Student: What surface does this nanobody cover on its target, a SiaC family regulatory phosphoprotein domain-containing protein from Bacteroidota?

Target sequence: MEDLFVQGTDSLPNISFRISGELKITGRALPEDANAFFRPLLDWLRDFSADEINIEFNLDYFNTSVSKQLLDMFKIIEGNPANKVINIKWMYEDGDDEMLESGEIYSEMLKRFHFTFHKYAEIIE

Starting nanobody: QVQLQESGGGLVQAGGSLRLSCAASGRGSSMDLMGWFRQAPGKEREFVTAIIISSGLPNYADSVKGRFTISRDNAKNTAYLQMNSLKPEDTAVYYCAGVQVSDSGRGLLTLYWGQGTQVTVSS

Predicted starting complex, target first:
């Protein structure tokens, strides 16, 4: 199997899923069809495993349909016993308390993941 | 308005079984994930198990694997926890948790808690 890359747009995230276990999803996620956008990502993750997985999660916005796909995505990774160590860097903009709280809820429900929370400065200036 | 109601707790001898239920009710109460946590006196609340409602995909804490089984009935908006081969160290208040993806805006998560049900395992 090969690394999976998707070049993002203003409304679609950048995806970098490496067979090494370095997984990144960054940007903004508002696809017109969330099932179609995520299907190849979820299929790749079902076939994938690594002793150590390091996830960089840096989405500044996503909607309900994407959020359901992310829940499935994280549970696929967690449910594979061949994935030995799972780390996730949950990034959020300073002042975005809702994004931080969402990450905290995921951390309560994804106990195989080791969460670290990383605040970054507002980019509009 | 969204409420989680646990039932099925009680006193049982070691080696016995219990079945817990958690029903979600109220307007817009369908959950995306449901699970169980427990808290023994003087200890922090700990994760027991959770299930994705749409797919039925479960996960378990190591301490309960092979003894506990989570399931769901989507028509009843209810999760079940079958607890077999119970041990005195399983004694705790068991809390249902539900996670809902917001229907509006950013699709952020809301976490709901039940009131808890006591499970006591005697030797």
């Amino acid at each position: 199997m090969e690394d999976l890359f998707v070049q993002g747009t203003d409304s679609l995230p950048n995806i970098s899923f490496r067979i090494s276990g370095e997984l990144k999803i960054t940007g903004r996620a508002l696809p017109e069809d969330a099932n179609a956008f995520f299907r190849p990502l979820l299929d790749w993750l079902r076939d994938f495993s690594a002793d150590e997985i390091n996830i960089e999660f840096n989405l500044d916005y996503f909607n309900t349909s994407v959020s359901k796909q992310l829940l499935d995505m994280f549970k696929i990774i967690e449910g594979n016993p061949a994935n030995k160590v799972i780390n996730i860097k949950w990034m959020y903009e300073d002042g975005d308390d809702e994004m931080l709280e969402s990450g905290e809820i995921y951390s309560e429900m994804l106990k195989r993941f080791h969460f670290t929370f990383h605040k970054y400065a507002e980019i509009i200036e | 308005q969204v409420q989680l109601q646990e039932s099925g707790g009680g006193l049982v001898q070691a080696g016995g079984s219990l079945r817990l239920s958690c029903a979600a009710s109220g307007r817009g109460s369908s959950m995306d994930l449901m699970g169980w946590f427990r808290q023994a006196p003087g200890k922090e609340r700990e994760f027991v198990t959770a299930i994705i409602i749409s797919s039925g995909l479960p996960n378990y804490a190591d301490s309960v694997k092979g003894r506990f089984t989570i399931s769901r009935d989507n028509a009843k908006n209810t999760a079940y926890l079958q607890m077999n081969s119970l041990k005195p160290e399983d004694t705790a208040v068991y809390y249902c948790a539900g996670v809902q993806v917001s229907d509006s805006g950013r699709g952020l998560l809301t976490l709901y808690w039940g009131q808890g049900t006591q499970v006591t395992v005697s030797s």

Tutor: It covers two helical stretches and nearby loops. Numbering sequentially along each chain, without an antibody scheme, one stretch offers the target's Thr64, Ser67, Lys68 and Lys75, the other Glu98, Ile105 and Met109. All structures and binding outcomes here are computed, and none has been measured.

Student: Each mutant alters the working design, the best nanobody so far. Do the replacements p.Asp32Gln and p.Thr110Tyr weaken or strengthen its association with the target?

Tutor: They are predicted to weaken it, so the starting design stays. In CDR1, Asp32 forms a salt bridge with the target's Lys68, whereas neutral glutamine only rests against Lys68 and Leu71. In CDR3, Thr110 grazes the target's Ile105, and tyrosine finds no lasting partner. The lost charge pair is a plausible cause, though neither replacement is tested alone.

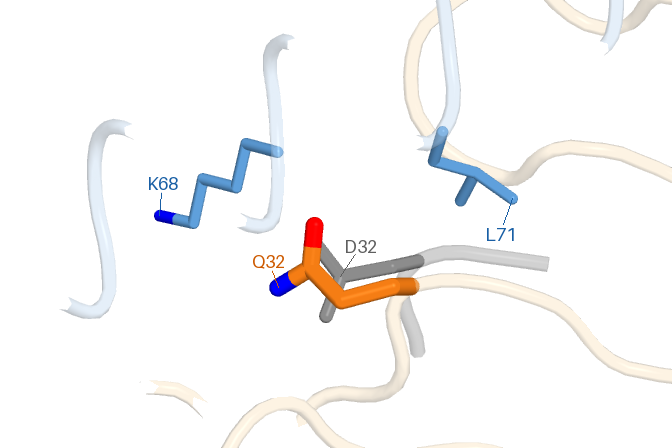
The p.Asp32Gln site beside the target's Lys68 and Leu71, with the old side chain gray, the new one orange and target residues blue. The close-ups each come from a single predicted structure, whose polar contacts are dashed; only those that persist from model to model count as bonds in the text.

Student: True or false: combining p.Leu33Tyr, p.Gly105Phe, p.Gly107Leu and p.Leu109Tyr changes binding very little.

Tutor: False; predicted binding deteriorates sharply. Originally, Leu33 lies against the target's Leu71, Lys75 and Met109, and Gly105 skims target residues 61 to 64. Gly107 makes a backbone hydrogen bond to the target's Ser67, while Leu109 meets its Ile105 and Tyr106. Four larger side chains may crowd the interface, but the mutant has no reliable placement to inspect.

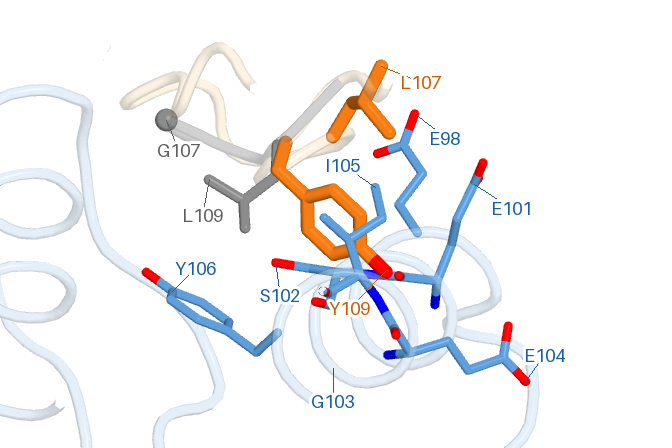
The replacements p.Leu109Tyr and p.Gly107Leu laid onto the earlier pose, near the target's Glu98, Ser102, Ile105 and Tyr106.

Student: Does p.Ile52Val give better affinity than the working design has?

Tutor: Yes, better predicted affinity, and it is carried forward. This CDR2 residue keeps contact with the target's Lys75 but leaves Asp72. Elsewhere, the binder's Asn59 reaches the target's Glu78, and its Leu109 gains a backbone hydrogen bond to the target's Ser102. One carbon fewer may let the binder settle more comfortably.

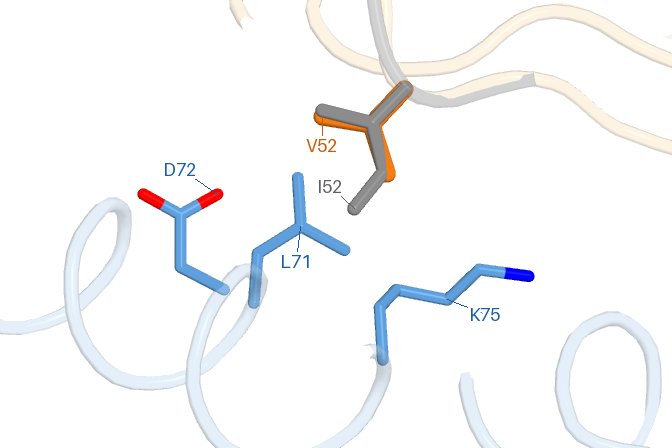
The p.Ile52Val site with the target's Leu71, Asp72 and Lys75.

Student: True or false: with p.Gly107Lys and p.Leu111Phe, the nanobody no longer binds as well.

Tutor: True, it is expected to bind far less well, and both are dropped. These CDR3 positions normally supply the backbone bond to the target's Ser67 and a nonpolar contact with its Ile105. No trustworthy arrangement emerges for the mutant, so its contacts cannot explain the loss.

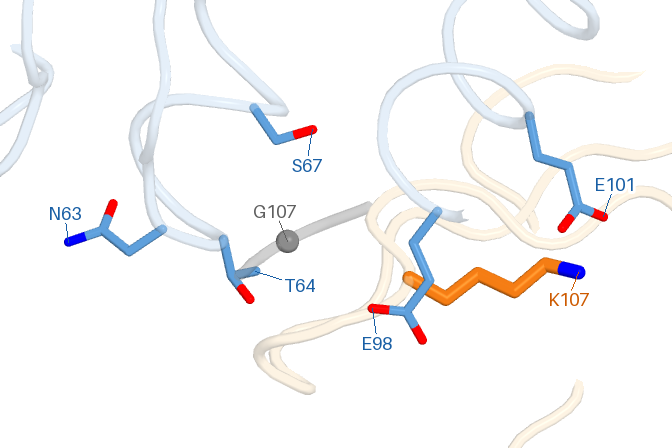
The replacement p.Gly107Lys laid onto the earlier pose, near the target's Thr64, Ser67 and Glu98.

Student: How would you describe the impact of p.Gly107Asn alone?

Tutor: Strongly negative, most likely, so glycine stays. Asparagine touches the target's Phe62 and Met99 and makes a backbone hydrogen bond to its Ser102, but the bond to Ser67 disappears. Glycine fits tight spaces and permits unusual backbone angles, and this loop may depend on either property.

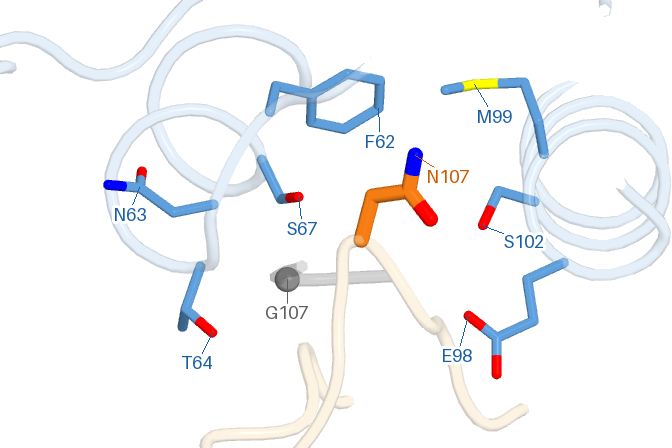
The p.Gly107Asn site among the target's Phe62, Ser67, Met99 and Ser102.

Student: Do p.Asp103Glu and p.Leu111Met weaken or strengthen the association?

Tutor: Neither, by prediction, and the working design stands. Aspartate grazes the target's Thr64, and the longer glutamate also brushes Lys68. Methionine adds the target's Met109 to the Ile105 contact, while the binder's Arg106 loses its salt bridge to the target's Glu98. Gains and losses may cancel.

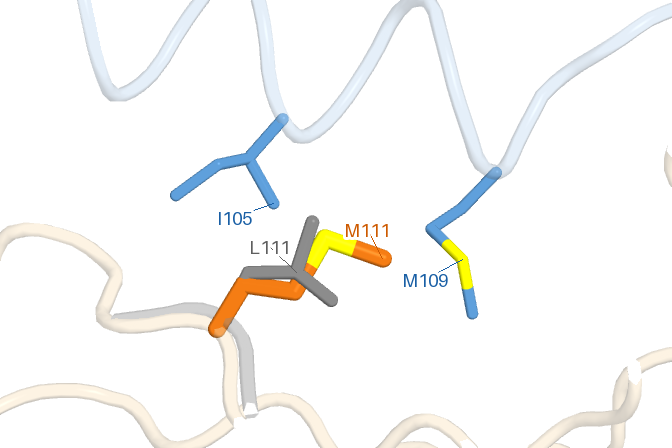
The p.Leu111Met site with the target's Ile105 and Met109.

Student: True or false: p.Met31Ile, p.Pro58Thr, p.Asp103Glu and p.Ser104Gly together change binding very little.

Tutor: False; modelled binding improves, and all four enter the working design. Positions 31 and 58 have no stable target contact before or after. Glu103 again brushes the target's Thr64 and Lys68, and Gly104 keeps serine's backbone bond to Thr64. In CDR2, Ser55 gains a hydrogen bond to the target's Asp72, and Leu57 reaches Asp72 and Ile76, although CDR1's Leu33 leaves the target's Leu71. The benefit may be indirect, and no single replacement can be credited.

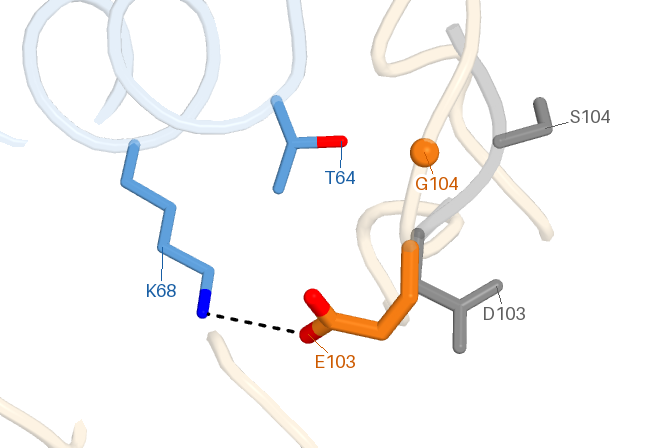
The replacements p.Ser104Gly and p.Asp103Glu beside the target's Thr64 and Lys68.

Student: Do p.Val52Pro, p.Leu57Glu, p.Gly104Phe and p.Arg106Leu give better affinity?

Tutor: No, much poorer predicted affinity, and none is kept. Positions 52, 57 and 104 lose steady contact with the target, and the binder's Ser55 loses its hydrogen bond. Arg106 has salt bridges to the target's Asp96 and Glu98 and a hydrogen bond to the Asp60 backbone. Leucine can make none of these and retains only the contact with the target's Tyr61. Any of these losses could contribute.

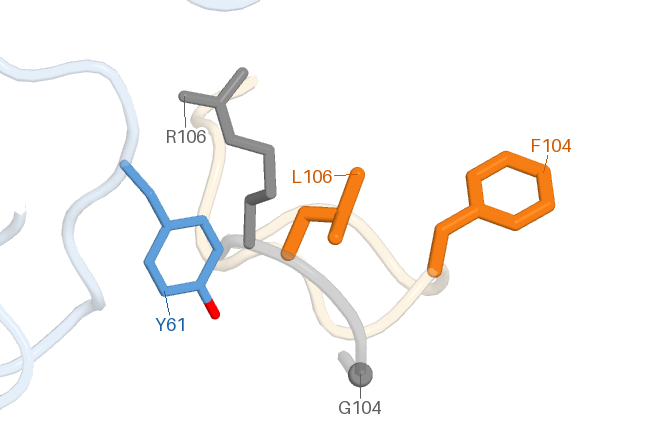
The replacements p.Arg106Leu and p.Gly104Phe near the target's Tyr61, with the old binder laid onto the new pose.

Student: True or false: with p.Leu111Met alone, the nanobody no longer binds as well.

Tutor: False; it is predicted to bind about as well, and leucine stays. Methionine keeps the contacts with the target's Ile105 and Glu108 and adds Met109. The binder's framework residues Phe37 and Phe47 also gain contacts, yet no benefit follows. Either nonpolar side chain seems adequate here.

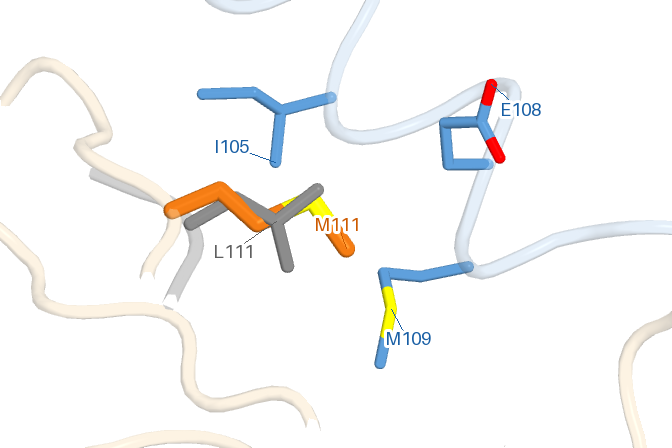
The p.Leu111Met site with the target's Ile105, Glu108 and Met109.

Student: What is the impact of p.Leu57Gln with p.Gly107His?

Tutor: Very negative, most likely, so neither is adopted. Glutamine stays against the target's Lys75 and Ile76 but leaves Asp72. Histidine holds no steady contact, and the backbone bonds from binder positions 104, 107 and 109 all vanish. That suggests a displaced CDR3, though the glutamine may share the blame.

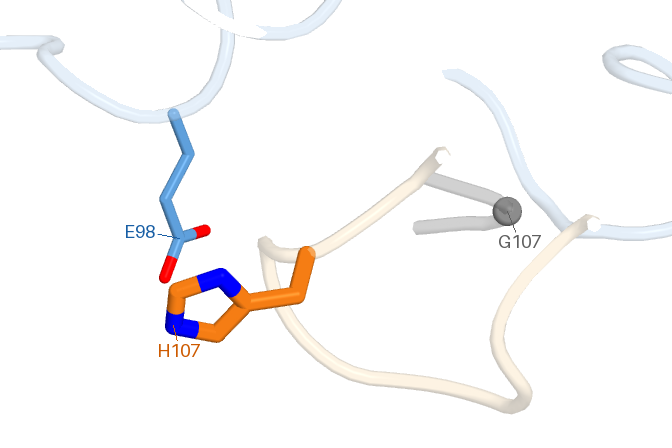
The p.Gly107His site near the target's Glu98, with the old binder laid onto the new pose.

Student: Does p.Asn59Trp weaken or strengthen the association?

Tutor: It weakens it greatly in the model, so asparagine remains. Asn59 hydrogen-bonds to the target's Lys75 and touches Glu78, while tryptophan merely leans on Lys75. Its CDR2 neighbours Val52, Ser55 and Leu57 each lose a contact too, as though the large ring pushes the loop away.

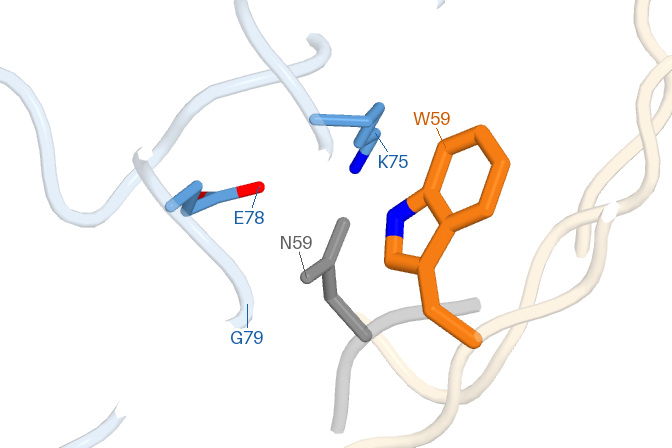
The p.Asn59Trp site with the target's Lys75, Glu78 and Gly79.

Student: True or false: p.Ala97Leu with p.Gly107Arg changes binding very little.

Tutor: False; computed binding falls steeply, and both are discarded. Arginine gains a salt bridge to the target's Asp96, a backbone bond to its Ser102 and contacts with Phe62, Glu98 and Met99, but gives up Ser67. At the base of CDR3, Leu97 only grazes the target's Met109, where alanine sits snugly, and the binder's Leu33 and Phe37 lose Met109 as well. The new contacts apparently cannot repay the disruption.

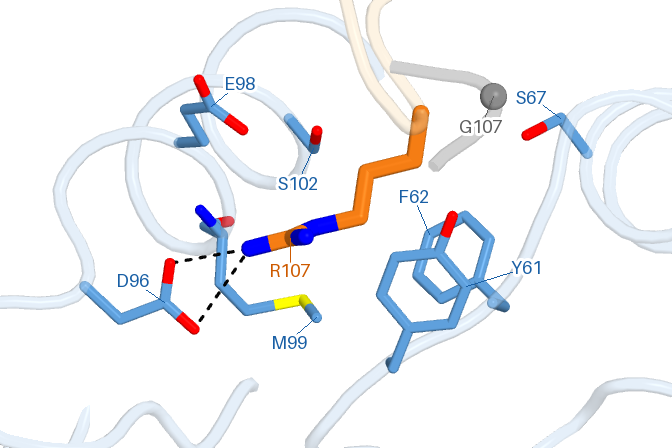
The p.Gly107Arg site among target residues including Phe62, Ser67, Asp96 and Glu98.

Student: Does p.Leu33Tyr alone give better affinity?

Tutor: No, far poorer predicted affinity, so leucine is retained. Tyrosine keeps the contacts with the target's Lys75 and Met109 and adds hydrogen bonds to Lys75 and the Met109 backbone. The contacts do not explain this result, although burying a bulky, polar-tipped ring could carry a cost.

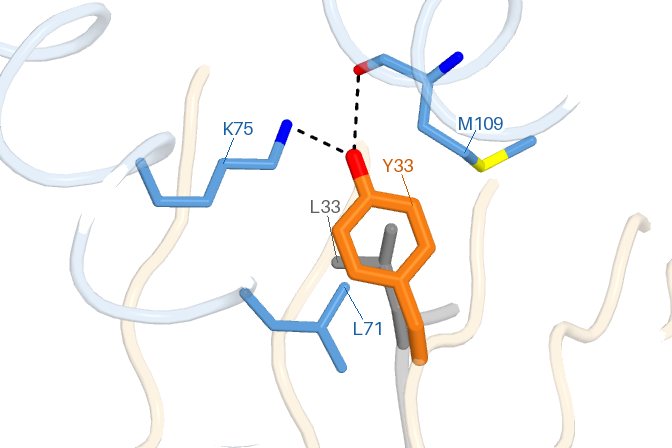
The p.Leu33Tyr site with the target's Leu71, Lys75 and Met109.

Student: True or false: with p.Val52Ile, p.Leu57Ile, p.Glu103Asp and p.Leu111Gln, the nanobody no longer binds as well.

Tutor: True, it is expected to bind much less well, and the working design is unchanged. Ile52 adds the target's Leu71, but Ile57 keeps only Lys75, losing Asp72 and Ile76. Asp103 no longer reaches the target's Lys68, and polar Gln111 retains Ile105 but leaves Glu108. Two replacements undo earlier accepted ones, which may matter, but the causes cannot be separated.

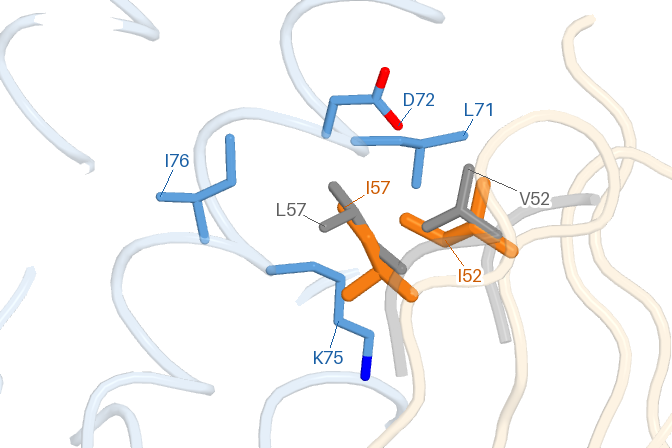
The replacements p.Leu57Ile and p.Val52Ile with the target's Leu71, Asp72, Lys75 and Ile76.

Student: How would you describe the impact of p.Leu57Ile with p.Leu108Phe?

Tutor: Positive, most likely, and both are kept. With valine at binder position 52, Ile57 maintains leucine's contacts with the target's Asp72, Lys75 and Ile76. In CDR3, Phe108 lies against the target's Glu98 as leucine does, while Arg106 loses its salt bridge to that residue. A closer fit is possible, but the contacts show no clear reason for the gain.

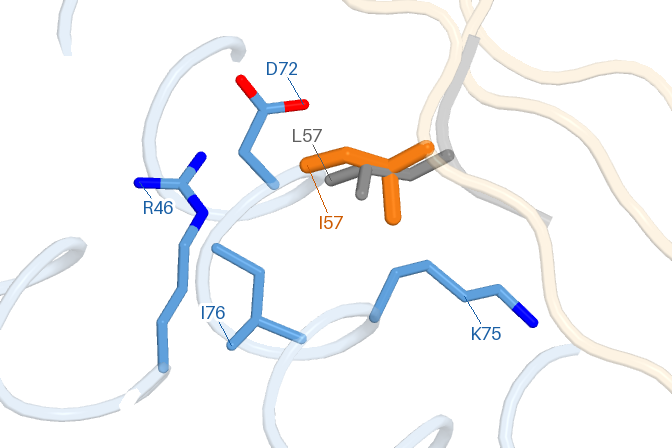
The p.Leu57Ile site with the target's Arg46, Asp72, Lys75 and Ile76.

Student: Which design is best overall?

Tutor: That last mutant, which is predicted to bind far better than the start. It carries p.Met31Ile, p.Ile52Val, p.Leu57Ile, p.Pro58Thr, p.Asp103Glu, p.Ser104Gly and p.Leu108Phe.

Final nanobody: QVQLQESGGGLVQAGGSLRLSCAASGRGSSIDLMGWFRQAPGKEREFVTAIVISSGITNYADSVKGRFTISRDNAKNTAYLQMNSLKPEDTAVYYCAGVQVSEGGRGFLTLYWGQGTQVTVSS

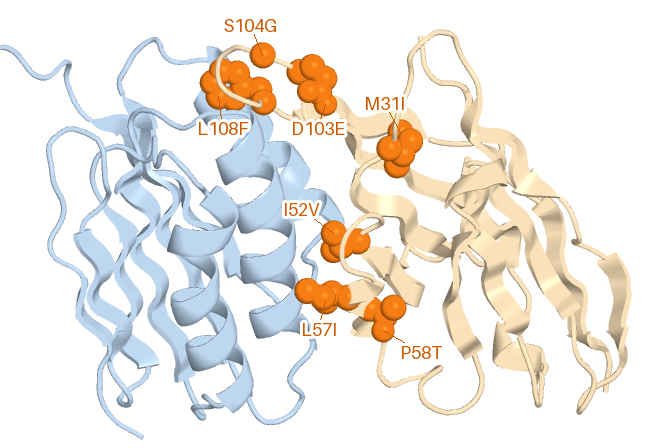
The whole final complex, with the target pale blue, the binder pale orange and side chains that differ from the start as orange spheres.

Student: So what does this target want from a binder?

Tutor: The predictions favor a CDR3 whose backbone lies close, bonding to the target's Thr64, Ser67 and Ser102, with glycine at binder position 107. They favor complementary charges: the binder's Asp32 and Glu103 both pair with the target's Lys68 in the final model, and Arg106 pairs with its Asp96.

Around the target's Asp72, Lys75 and Ile76, they favor compact nonpolar Val52 and Ile57, with small polar Ser55 and Asn59 supplying hydrogen bonds. The target's Ile105, Tyr106 and Met109 suit modest nonpolar side chains, such as the binder's Leu33, Ala97, Leu109 and Leu111.

Avoid tyrosine at binder position 33, tryptophan at 59 and replacing Gly107, and be wary of removing the charges at 32 and 106. Extra contacts alone do not bring better predicted binding.